# Nanobody side chains against a glutaredoxin domain-containing protein

The target was a glutaredoxin domain-containing protein from Pentapetalae.

Target sequence: MESVMKLGGESPVVIFTKSNCCISHSIETLIRSFGANPTIYELDELSNGMEMEKALVELGCKPSVPAVFIGKELVGGSNEIMSLNLRGNKLKQLLIRAKAIWV

Starting nanobody, numbered sequentially along its chain like the target: DVQLVESGGGLVQPGGSLRLSCAASGFTISSYTSGWFRQAPGKEREFIGAINSGSGNTFYAVSVKGRFTISRDNSKNTLYLQMNSLRPEDTAVYYCAATSFSVLMSQDIADYWGQGTLVTVSS

Structure prediction before any mutation:
């Protein structure tokens, strides 16, 4: 739990993924399309990746990845990100508030 | 017709305890991921903790872990926040929130909010 929160808080946007996750690539592409530069952690390449995956599931991530932090807070996975994107400019506003992008 | 109503706020001395209630109407609280946020004067709204709808797992912000406990009473359709070992830094307006999604840490994911209840911790 502490490792996920530490890494998730290191930059304005952090995405936890696995090297083979196509859905995570789509989410990354969406976030980059706003001009943000997410930090990517591939859990299958981290020594404590399985512990962090369990923590993401305990936080409610279903599936465990992609898991997106914006402004040091877990937003969620693809469903949550897509919902914010479809609710007017909520995803953009969140990225601006987190200083991940500038307008 | 959906409503969340907080109660139980007030003035408390440092080291004291207080229990907040959040009565839900118009939906079943146990079917939603729900939790608590707070906003101190001049600060942004801060996540406190949540309880997941499916698993019933609880998660707490580091600032309150070990001192605060979230529970719910399904027969009363009510969410609780038990606050122990209160500090002046815990002074804030406390809000309950609920989401139809499975994760509730970002305020932007919350679908429903209460009006807030003020907690003041002062000697």
């Amino acid at each position: 739990m502490e490792s996920v929160m530490k890494l998730g808080g290191e930059s304005p946007v952090v995405i936890f993924t696995k090297s083979n996750c196509c859905i995570s690539h789509s989410i990354e592409t969406l976030i980059r399309s706003f001009g943000a530069n997410p930090t990517i952690y591939e859990l299958d390449e981290l020594s404590n990746g399985m512990e962090m995956e369990k923590a993401l599931v305990e936080l409610g991530c279903k599936p465990s990845v992609p898991a997106v932090f914006i402004g040091k807070e877990l937003v969620g996975g693809s469903n949550e990100i897509m919902s914010l994107n479809l609710r007017g400019n909520k995803l953009k506003q969140l990225l601006i508030r987190a200083k991940a992008i500038w307008v | 017709d959906v409503q969340l109503v907080e109660s139980g706020g007030g003035l408390v001395q440092p080291g004291g305890s207080l229990r907040l209630s959040c009565a839900a109407s118009g939906f079943t609280i146990s079917s939603y991921t729900s939790g608590w946020f707070r906003q101190a004067p001049g600060k942004e709204r801060e996540f406190i903790g949540a309880i997941n709808s499916g698993s019933g797992n609880t998660f707490y912000a580091v600032s309150v872990k070990g001192r605060f406990t979230i529970s719910r009473d399904n027969s009363k359709n009510t969410l609780y926040l038990q606050m122990n070992s209160l500090r002046p830094e815990d002074t804030a307006v406390y809000y309950c929130a609920a989401t139809s999604f499975s994760v509730l840490m970002s305020q932007d994911i919350a679908d429903y909010w209460g009006q807030g209840t003020l907690v003041t911790v002062s000697s």

All structures and binding effects here are model predictions, so experiments might show something different.

## CDR3 and neighbouring CDR2

Let's talk about swapping the binder's valine 103 to serine and isoleucine 109 to valine. The pair hurt predicted binding relative to the incumbent, the best design so far, which here was the starting nanobody. In CDR3, Val103 had rested against target Gly60, Cys61, Leu74 and Gly76. Ser103 kept only Leu74, adding a hydrogen bond to the target's Leu59 backbone. Ile109 had covered target Val75, Glu80 and Leu84, a patch that the shorter valine scarcely reached. Lost nonpolar contact probably outweighed the new hydrogen bonding.

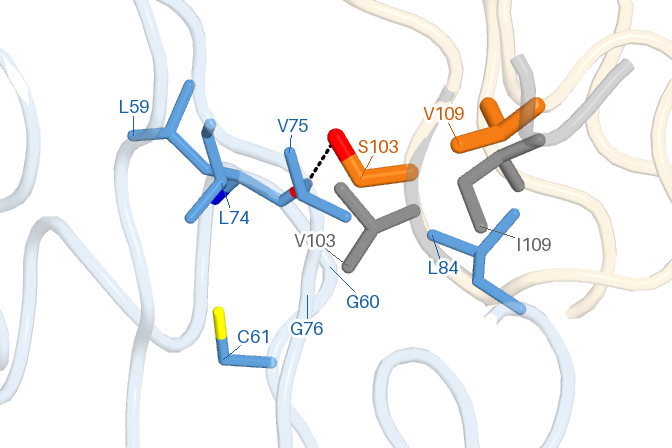
Valine 103 to serine and isoleucine 109 to valine, with old side chains gray, new ones orange and target residues, including Leu74 and Leu84, blue. Dashes in these pictures mark polar contacts in a single prediction; the text goes by what most predictions agree on, which may be fewer bonds.

Following the swap of serine 102 to asparagine, predicted binding was essentially unaltered, and the incumbent stayed. Ser102 had hydrogen-bonded to the target's Gly60 backbone. Asn102 leaned on Gly60 instead and bonded to target Glu80 through its own backbone, apparently an even trade between small polar residues.

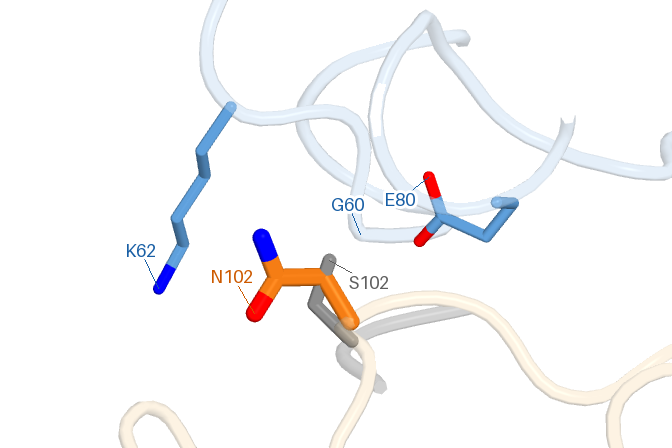
Serine 102 to asparagine, beside target Gly60, Lys62 and Glu80.

Swapping serine 102 to lysine and valine 103 to isoleucine left the nanobody a weaker predicted binder. Lys102 gave up the hydrogen bond to target Gly60 and only grazed the surface, forming no salt bridge with nearby Glu80. Ile103 kept most of valine's contacts but lost target Gly76. This stretch of the loop may have had little use for longer side chains.

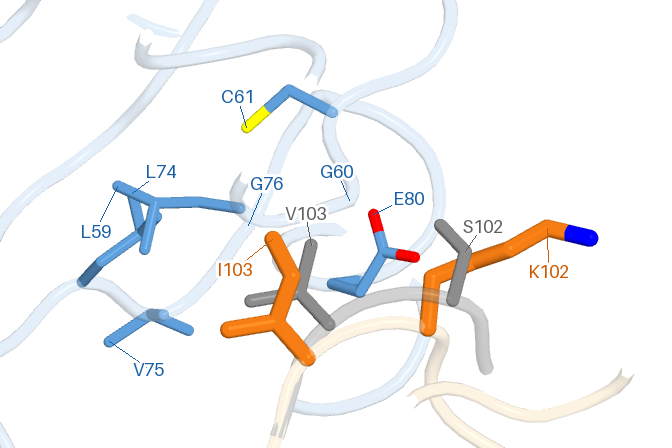
Serine 102 to lysine and valine 103 to isoleucine, near target Gly60, Gly76 and Glu80.

Following the swaps of serine 102 to leucine and isoleucine 109 to leucine, the target was expected to be bound far worse than by the incumbent. No reliable binding arrangement emerged, so there were no new contacts to interpret. Leucine lacks serine's hydroxyl and branches differently from isoleucine, and either difference could have mattered.

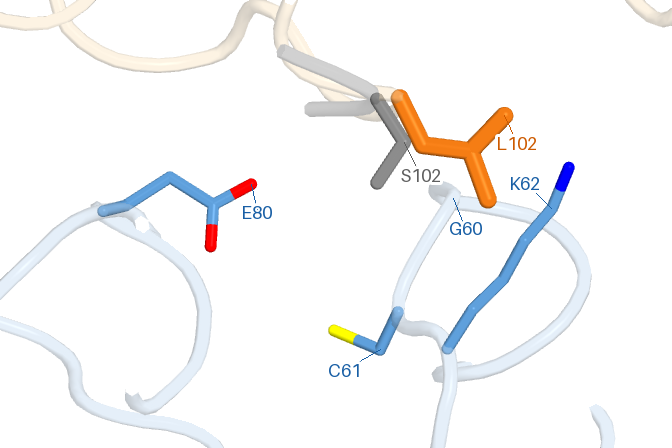
Serine 102 to leucine, with the variant laid onto the incumbent's pose near target Gly60, Lys62 and Glu80.

Between the incumbent and the variant with methionine 105 to asparagine and aspartate 108 to tryptophan, the better predicted binder was the incumbent. Met105 had spanned target Met5, Glu73 and Leu74, whereas Asn105 reached only Leu74, though it also bonded to that residue's backbone. Trp108 lay against target Leu94 and Arg97 but could not replace aspartate's salt bridge to Arg97. Both the shorter reach and the missing charge were plausible costs.

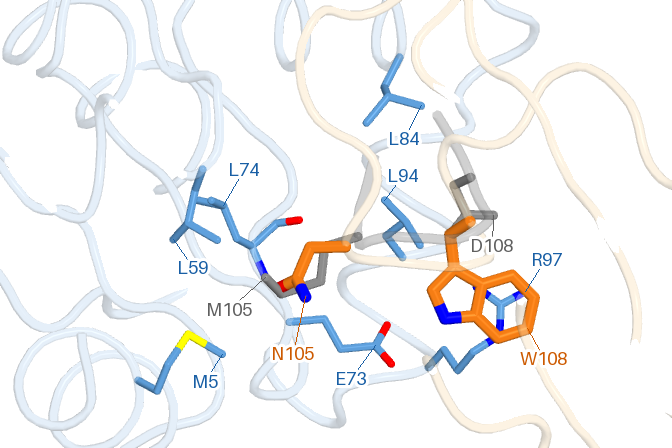
Methionine 105 to asparagine and aspartate 108 to tryptophan, with target Met5, Leu74, Leu94 and Arg97.

Let's talk about asparagine 52 to methionine together with valine 103 to leucine. These swaps badly hurt predicted binding. In CDR2, Asn52 had hydrogen-bonded to the target's Glu58 backbone, but this variant could not be placed on the target with confidence. Leucine may have fitted poorly where Val103 lay close to the target's glycines, although no contacts were available to confirm that.

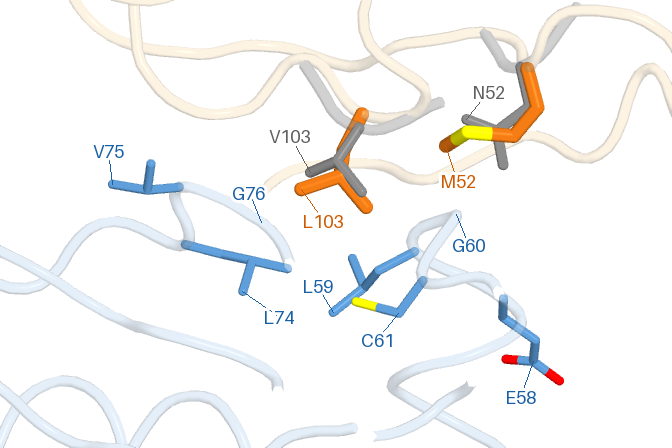
Asparagine 52 to methionine and valine 103 to leucine, near target Glu58, Gly60 and Gly76.

Following the swap of aspartate 111 to asparagine in CDR3, modelled binding was about the same, and aspartate was retained. The salt bridge to target Arg87 faded to a glancing contact, while the binder's Asp108 gained a backbone hydrogen bond to that arginine. Either the new bond compensated or the salt bridge had contributed little.

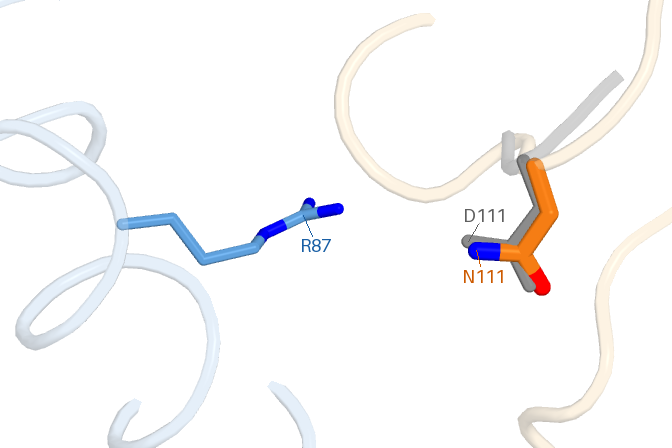
Aspartate 111 to asparagine, opposite target Arg87.

Swapping phenylalanine 59 to proline and valine 103 to tyrosine left a far weaker predicted binder, with no dependable bound structure. The binder's Phe59, in CDR2, had covered a nonpolar patch of target Met1, Met5 and Leu59. Proline removed that aromatic ring and may have distorted the backbone, while tyrosine may have been too large for valine's place.

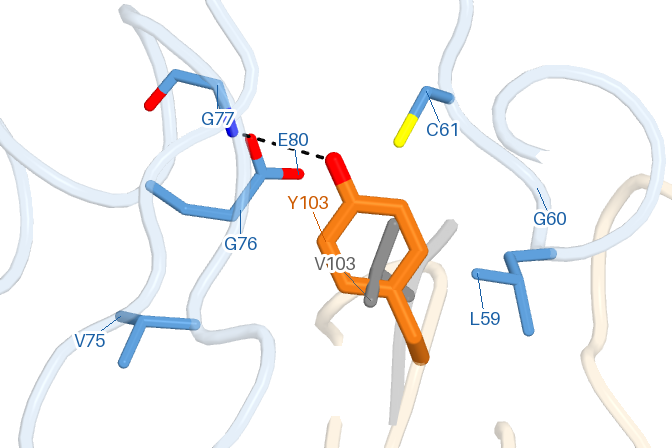
Valine 103 to tyrosine, among target Gly60, Cys61, Gly76 and Glu80.

Following the swaps of serine 102 to leucine and valine 103 to isoleucine, the target was predicted to be bound far worse than by the incumbent. The variant's position on the target was uncertain. Ile103 had been less damaging alongside Lys102, and both variants containing Leu102 fared very badly, which suggested that leucine was a poor substitute for the hydrogen-bonding serine.

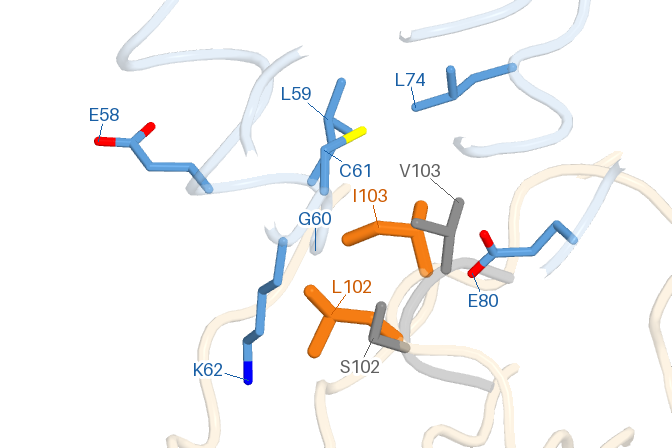
Serine 102 to leucine and valine 103 to isoleucine, overlaid on the incumbent's pose near target Gly60, Cys61 and Leu74.

## Around the target's Leu59, Leu74 and Arg97

Of the incumbent and the methionine 105 to valine variant, the better modelled binder was the incumbent. Val105 still touched target Leu74 but fell short of Met5 and Glu73. Because this swap came alone, it suggested that nonpolar character was not enough at position 105 and that reach mattered too.

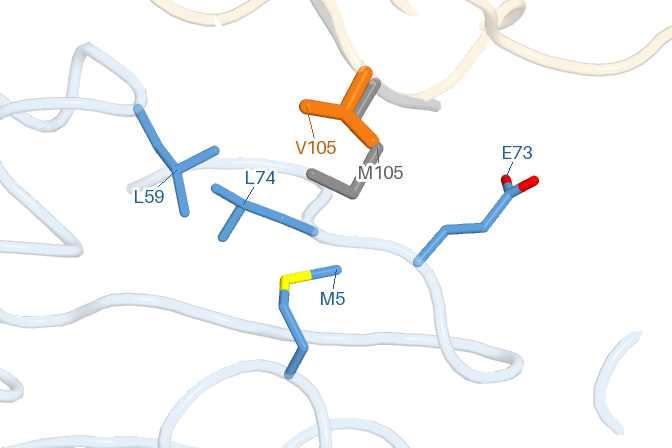
Methionine 105 to valine, with target Met5, Glu73 and Leu74.

Let's talk about serine 102 to histidine combined with aspartate 108 to valine. The combination hurt predicted binding. His102 rested on target Lys62 instead of bonding to Gly60, and Val108 exchanged the salt bridge with target Arg97 for contact with Leu84 and Leu94. The new packing apparently did not repay the lost polar interactions, though neither swap could be singled out.

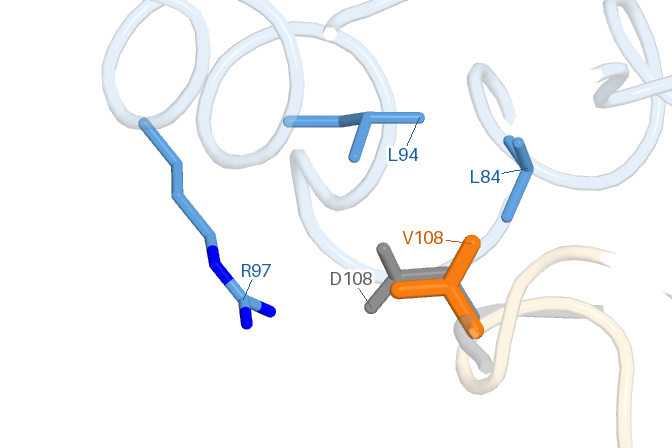
Aspartate 108 to valine, beside target Leu84, Leu94 and Arg97.

Following the swaps of asparagine 52 to isoleucine and glutamine 107 to arginine, predicted binding was enhanced, and this variant became the incumbent. Ile52 traded the hydrogen bond to target Glu58 for packing against Leu59 and Gly60. In CDR3, Gln107 had only brushed target Arg97, and Arg107 now put a like charge near it. Since that would normally be unfavorable, isoleucine seemed the likelier contributor, but the swaps were not tested separately.

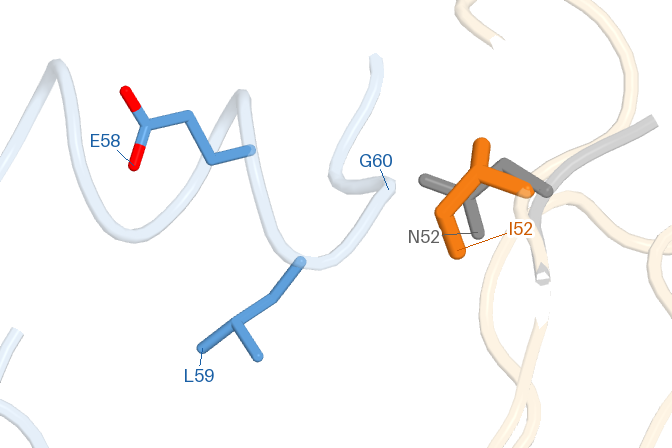
Asparagine 52 to isoleucine, next to target Glu58, Leu59 and Gly60.

Swapping asparagine 57 to serine and methionine 105 to glycine left a much weaker predicted binder than the new incumbent. Position 57, in CDR2, hardly met target Glu58 before or after. Glycine, having no side chain, surrendered nearly all of methionine's contact with target Glu73 and Leu74. That was the more obvious loss, and a new salt bridge from the binder's framework Glu44 to target Arg97 did not rescue the variant.

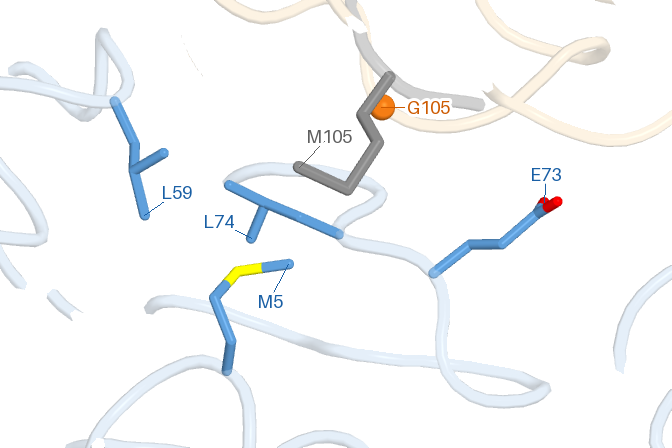
Methionine 105 to glycine, with target Met5, Leu59, Glu73 and Leu74.

Following the swaps of phenylalanine 59 to histidine and arginine 107 to tyrosine, the target was expected to be bound about as well as by the incumbent, so neither was kept. Histidine's ring sat on target Leu59 as phenylalanine's had. Tyr107 removed the like charge near target Arg97 but made little contact. Unless the effects cancelled, that repulsion had not been costing much.

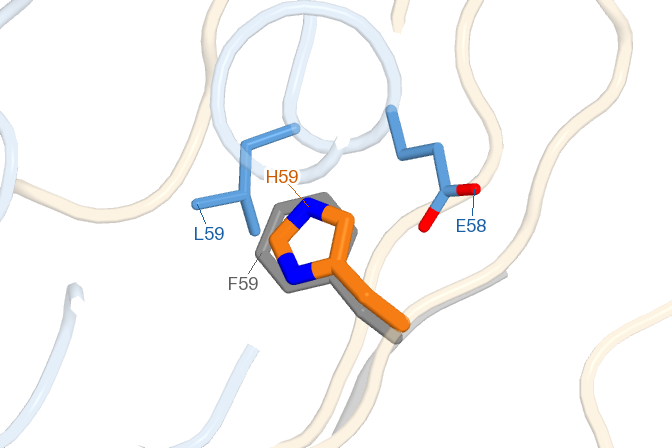
Phenylalanine 59 to histidine, by target Glu58 and Leu59.

Between the incumbent and the variant with serine 106 to isoleucine and aspartate 108 to glutamate, the better predicted binder was the variant, and both swaps were carried forward. Ser106 had touched target Val75, whereas Ile106 extended across Glu73, Val75 and Leu94. The longer Glu108 preserved the salt bridge to target Arg97 while also reaching Leu94. Together they probably helped by covering more nonpolar surface without sacrificing the charge pair.

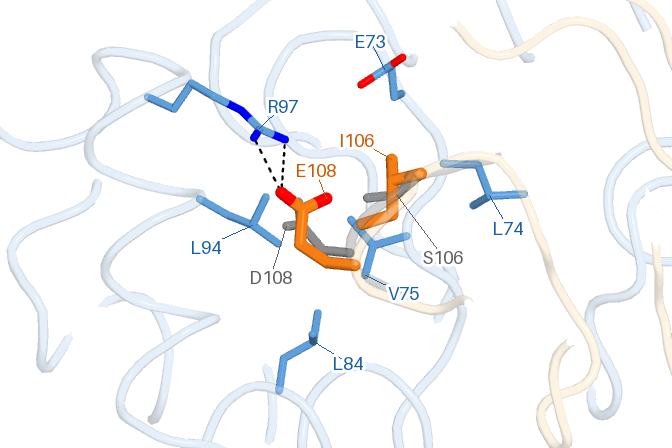
Serine 106 to isoleucine and aspartate 108 to glutamate, with target Glu73, Val75, Leu94 and Arg97.

Let's talk about methionine 105 to tyrosine. This swap helped predicted binding and joined the incumbent. Tyr105 let go of target Met5 and Glu73 but kept Leu74, settled against Leu59 and hydrogen-bonded to the Leu59 backbone. The binder's Asn57 and Phe59 also gained contacts with target Glu58, while its Val103 lost target Leu74 and Gly76. Methionine's particular partners were therefore replaceable. A large side chain reaching beyond Leu74 seemed to be what mattered, and asparagine, valine and glycine had not supplied one.

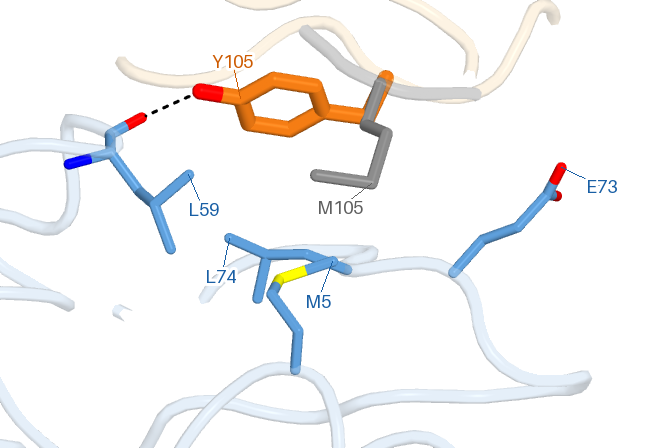
Methionine 105 to tyrosine, among target Met5, Leu59, Glu73 and Leu74.

Following the swaps of phenylalanine 59 to isoleucine and glutamate 108 to aspartate, predicted binding was sharply reduced. Ile59 kept target Leu59 but lost Met1 and Glu58. Asp108 retained target Leu94 and the Arg97 salt bridge but lacked the backbone hydrogen bond that Glu108 by then made to target Arg87. Losing the broad ring, shortening the acid, or both could have caused the drop.

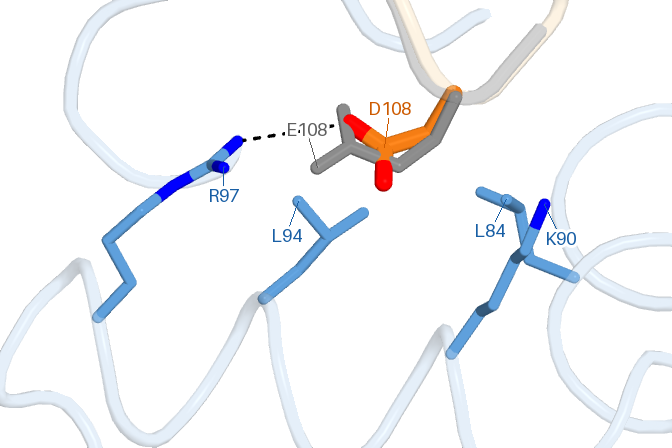
Glutamate 108 to aspartate, near target Leu84, Lys90, Leu94 and Arg97.

Swapping isoleucine 52 to methionine left an about equally good predicted binder, so isoleucine stayed. Met52 only skimmed target Leu59 and Gly60, where Ile52 had sat closely. The binder's Ser55 meanwhile gained packing and a hydrogen bond with target Glu58, which may have made up the difference.

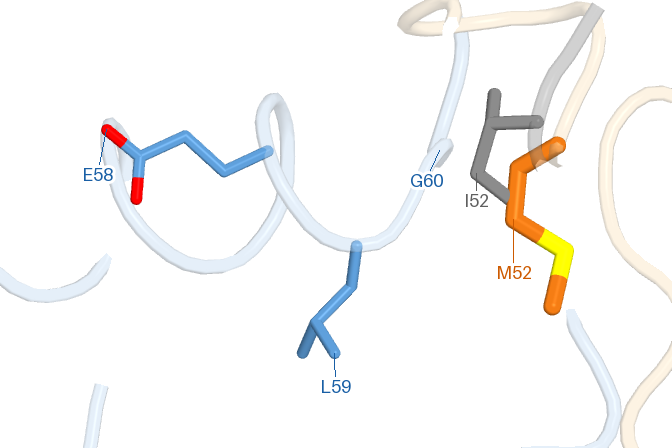
Isoleucine 52 to methionine, beside target Glu58, Leu59 and Gly60.

## The interface as a whole

The best design carried asparagine 52 to isoleucine, methionine 105 to tyrosine, serine 106 to isoleucine, glutamine 107 to arginine and aspartate 108 to glutamate. It was predicted to bind far better than the starting nanobody, with a confidently modelled interface.

Final sequence: DVQLVESGGGLVQPGGSLRLSCAASGFTISSYTSGWFRQAPGKEREFIGAIISGSGNTFYAVSVKGRFTISRDNSKNTLYLQMNSLRPEDTAVYYCAATSFSVLYIREIADYWGQGTLVTVSS

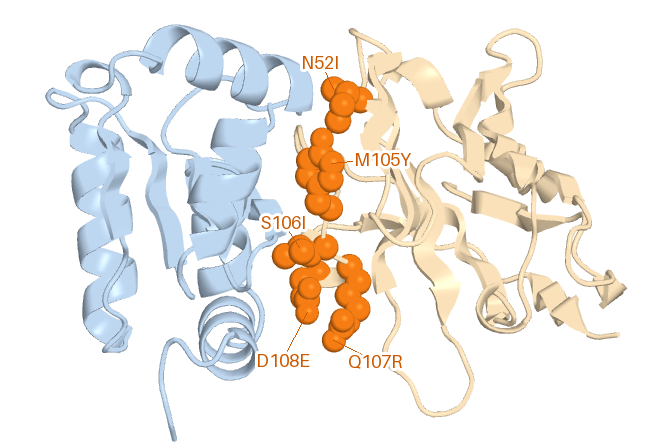
The whole final complex, with the target pale blue, the binder pale orange and side chains that differ from the start as orange spheres.

The predictions favored an interface carried by CDR3 and supported by CDR2. The clearest preference was for a large side chain at binder position 105, best met by tyrosine linking target Leu59 and Leu74. Nonpolar Ile106 and acidic Glu108 were favored as a pair, covering target Val75 and Leu94 while engaging Arg97. Near target Gly60, the preferred binder residues were compact, with serine or asparagine at 102 and valine at 103, although valine was only ever replaced alongside another swap. The binder's Phe101, never varied, and Ile109 lay against the target helix bearing Glu80.

In CDR2, the favored designs had a nonpolar residue at 52 and a ring at 59, both facing target Leu59. The charges at binder positions 107 and 111 seemed to matter little. The predictions argued against shortening 105 and, less directly because those swaps came in pairs, against bulk at 102 or 103, an uncharged residue at 108, replacing Ile109 or removing the ring at 59.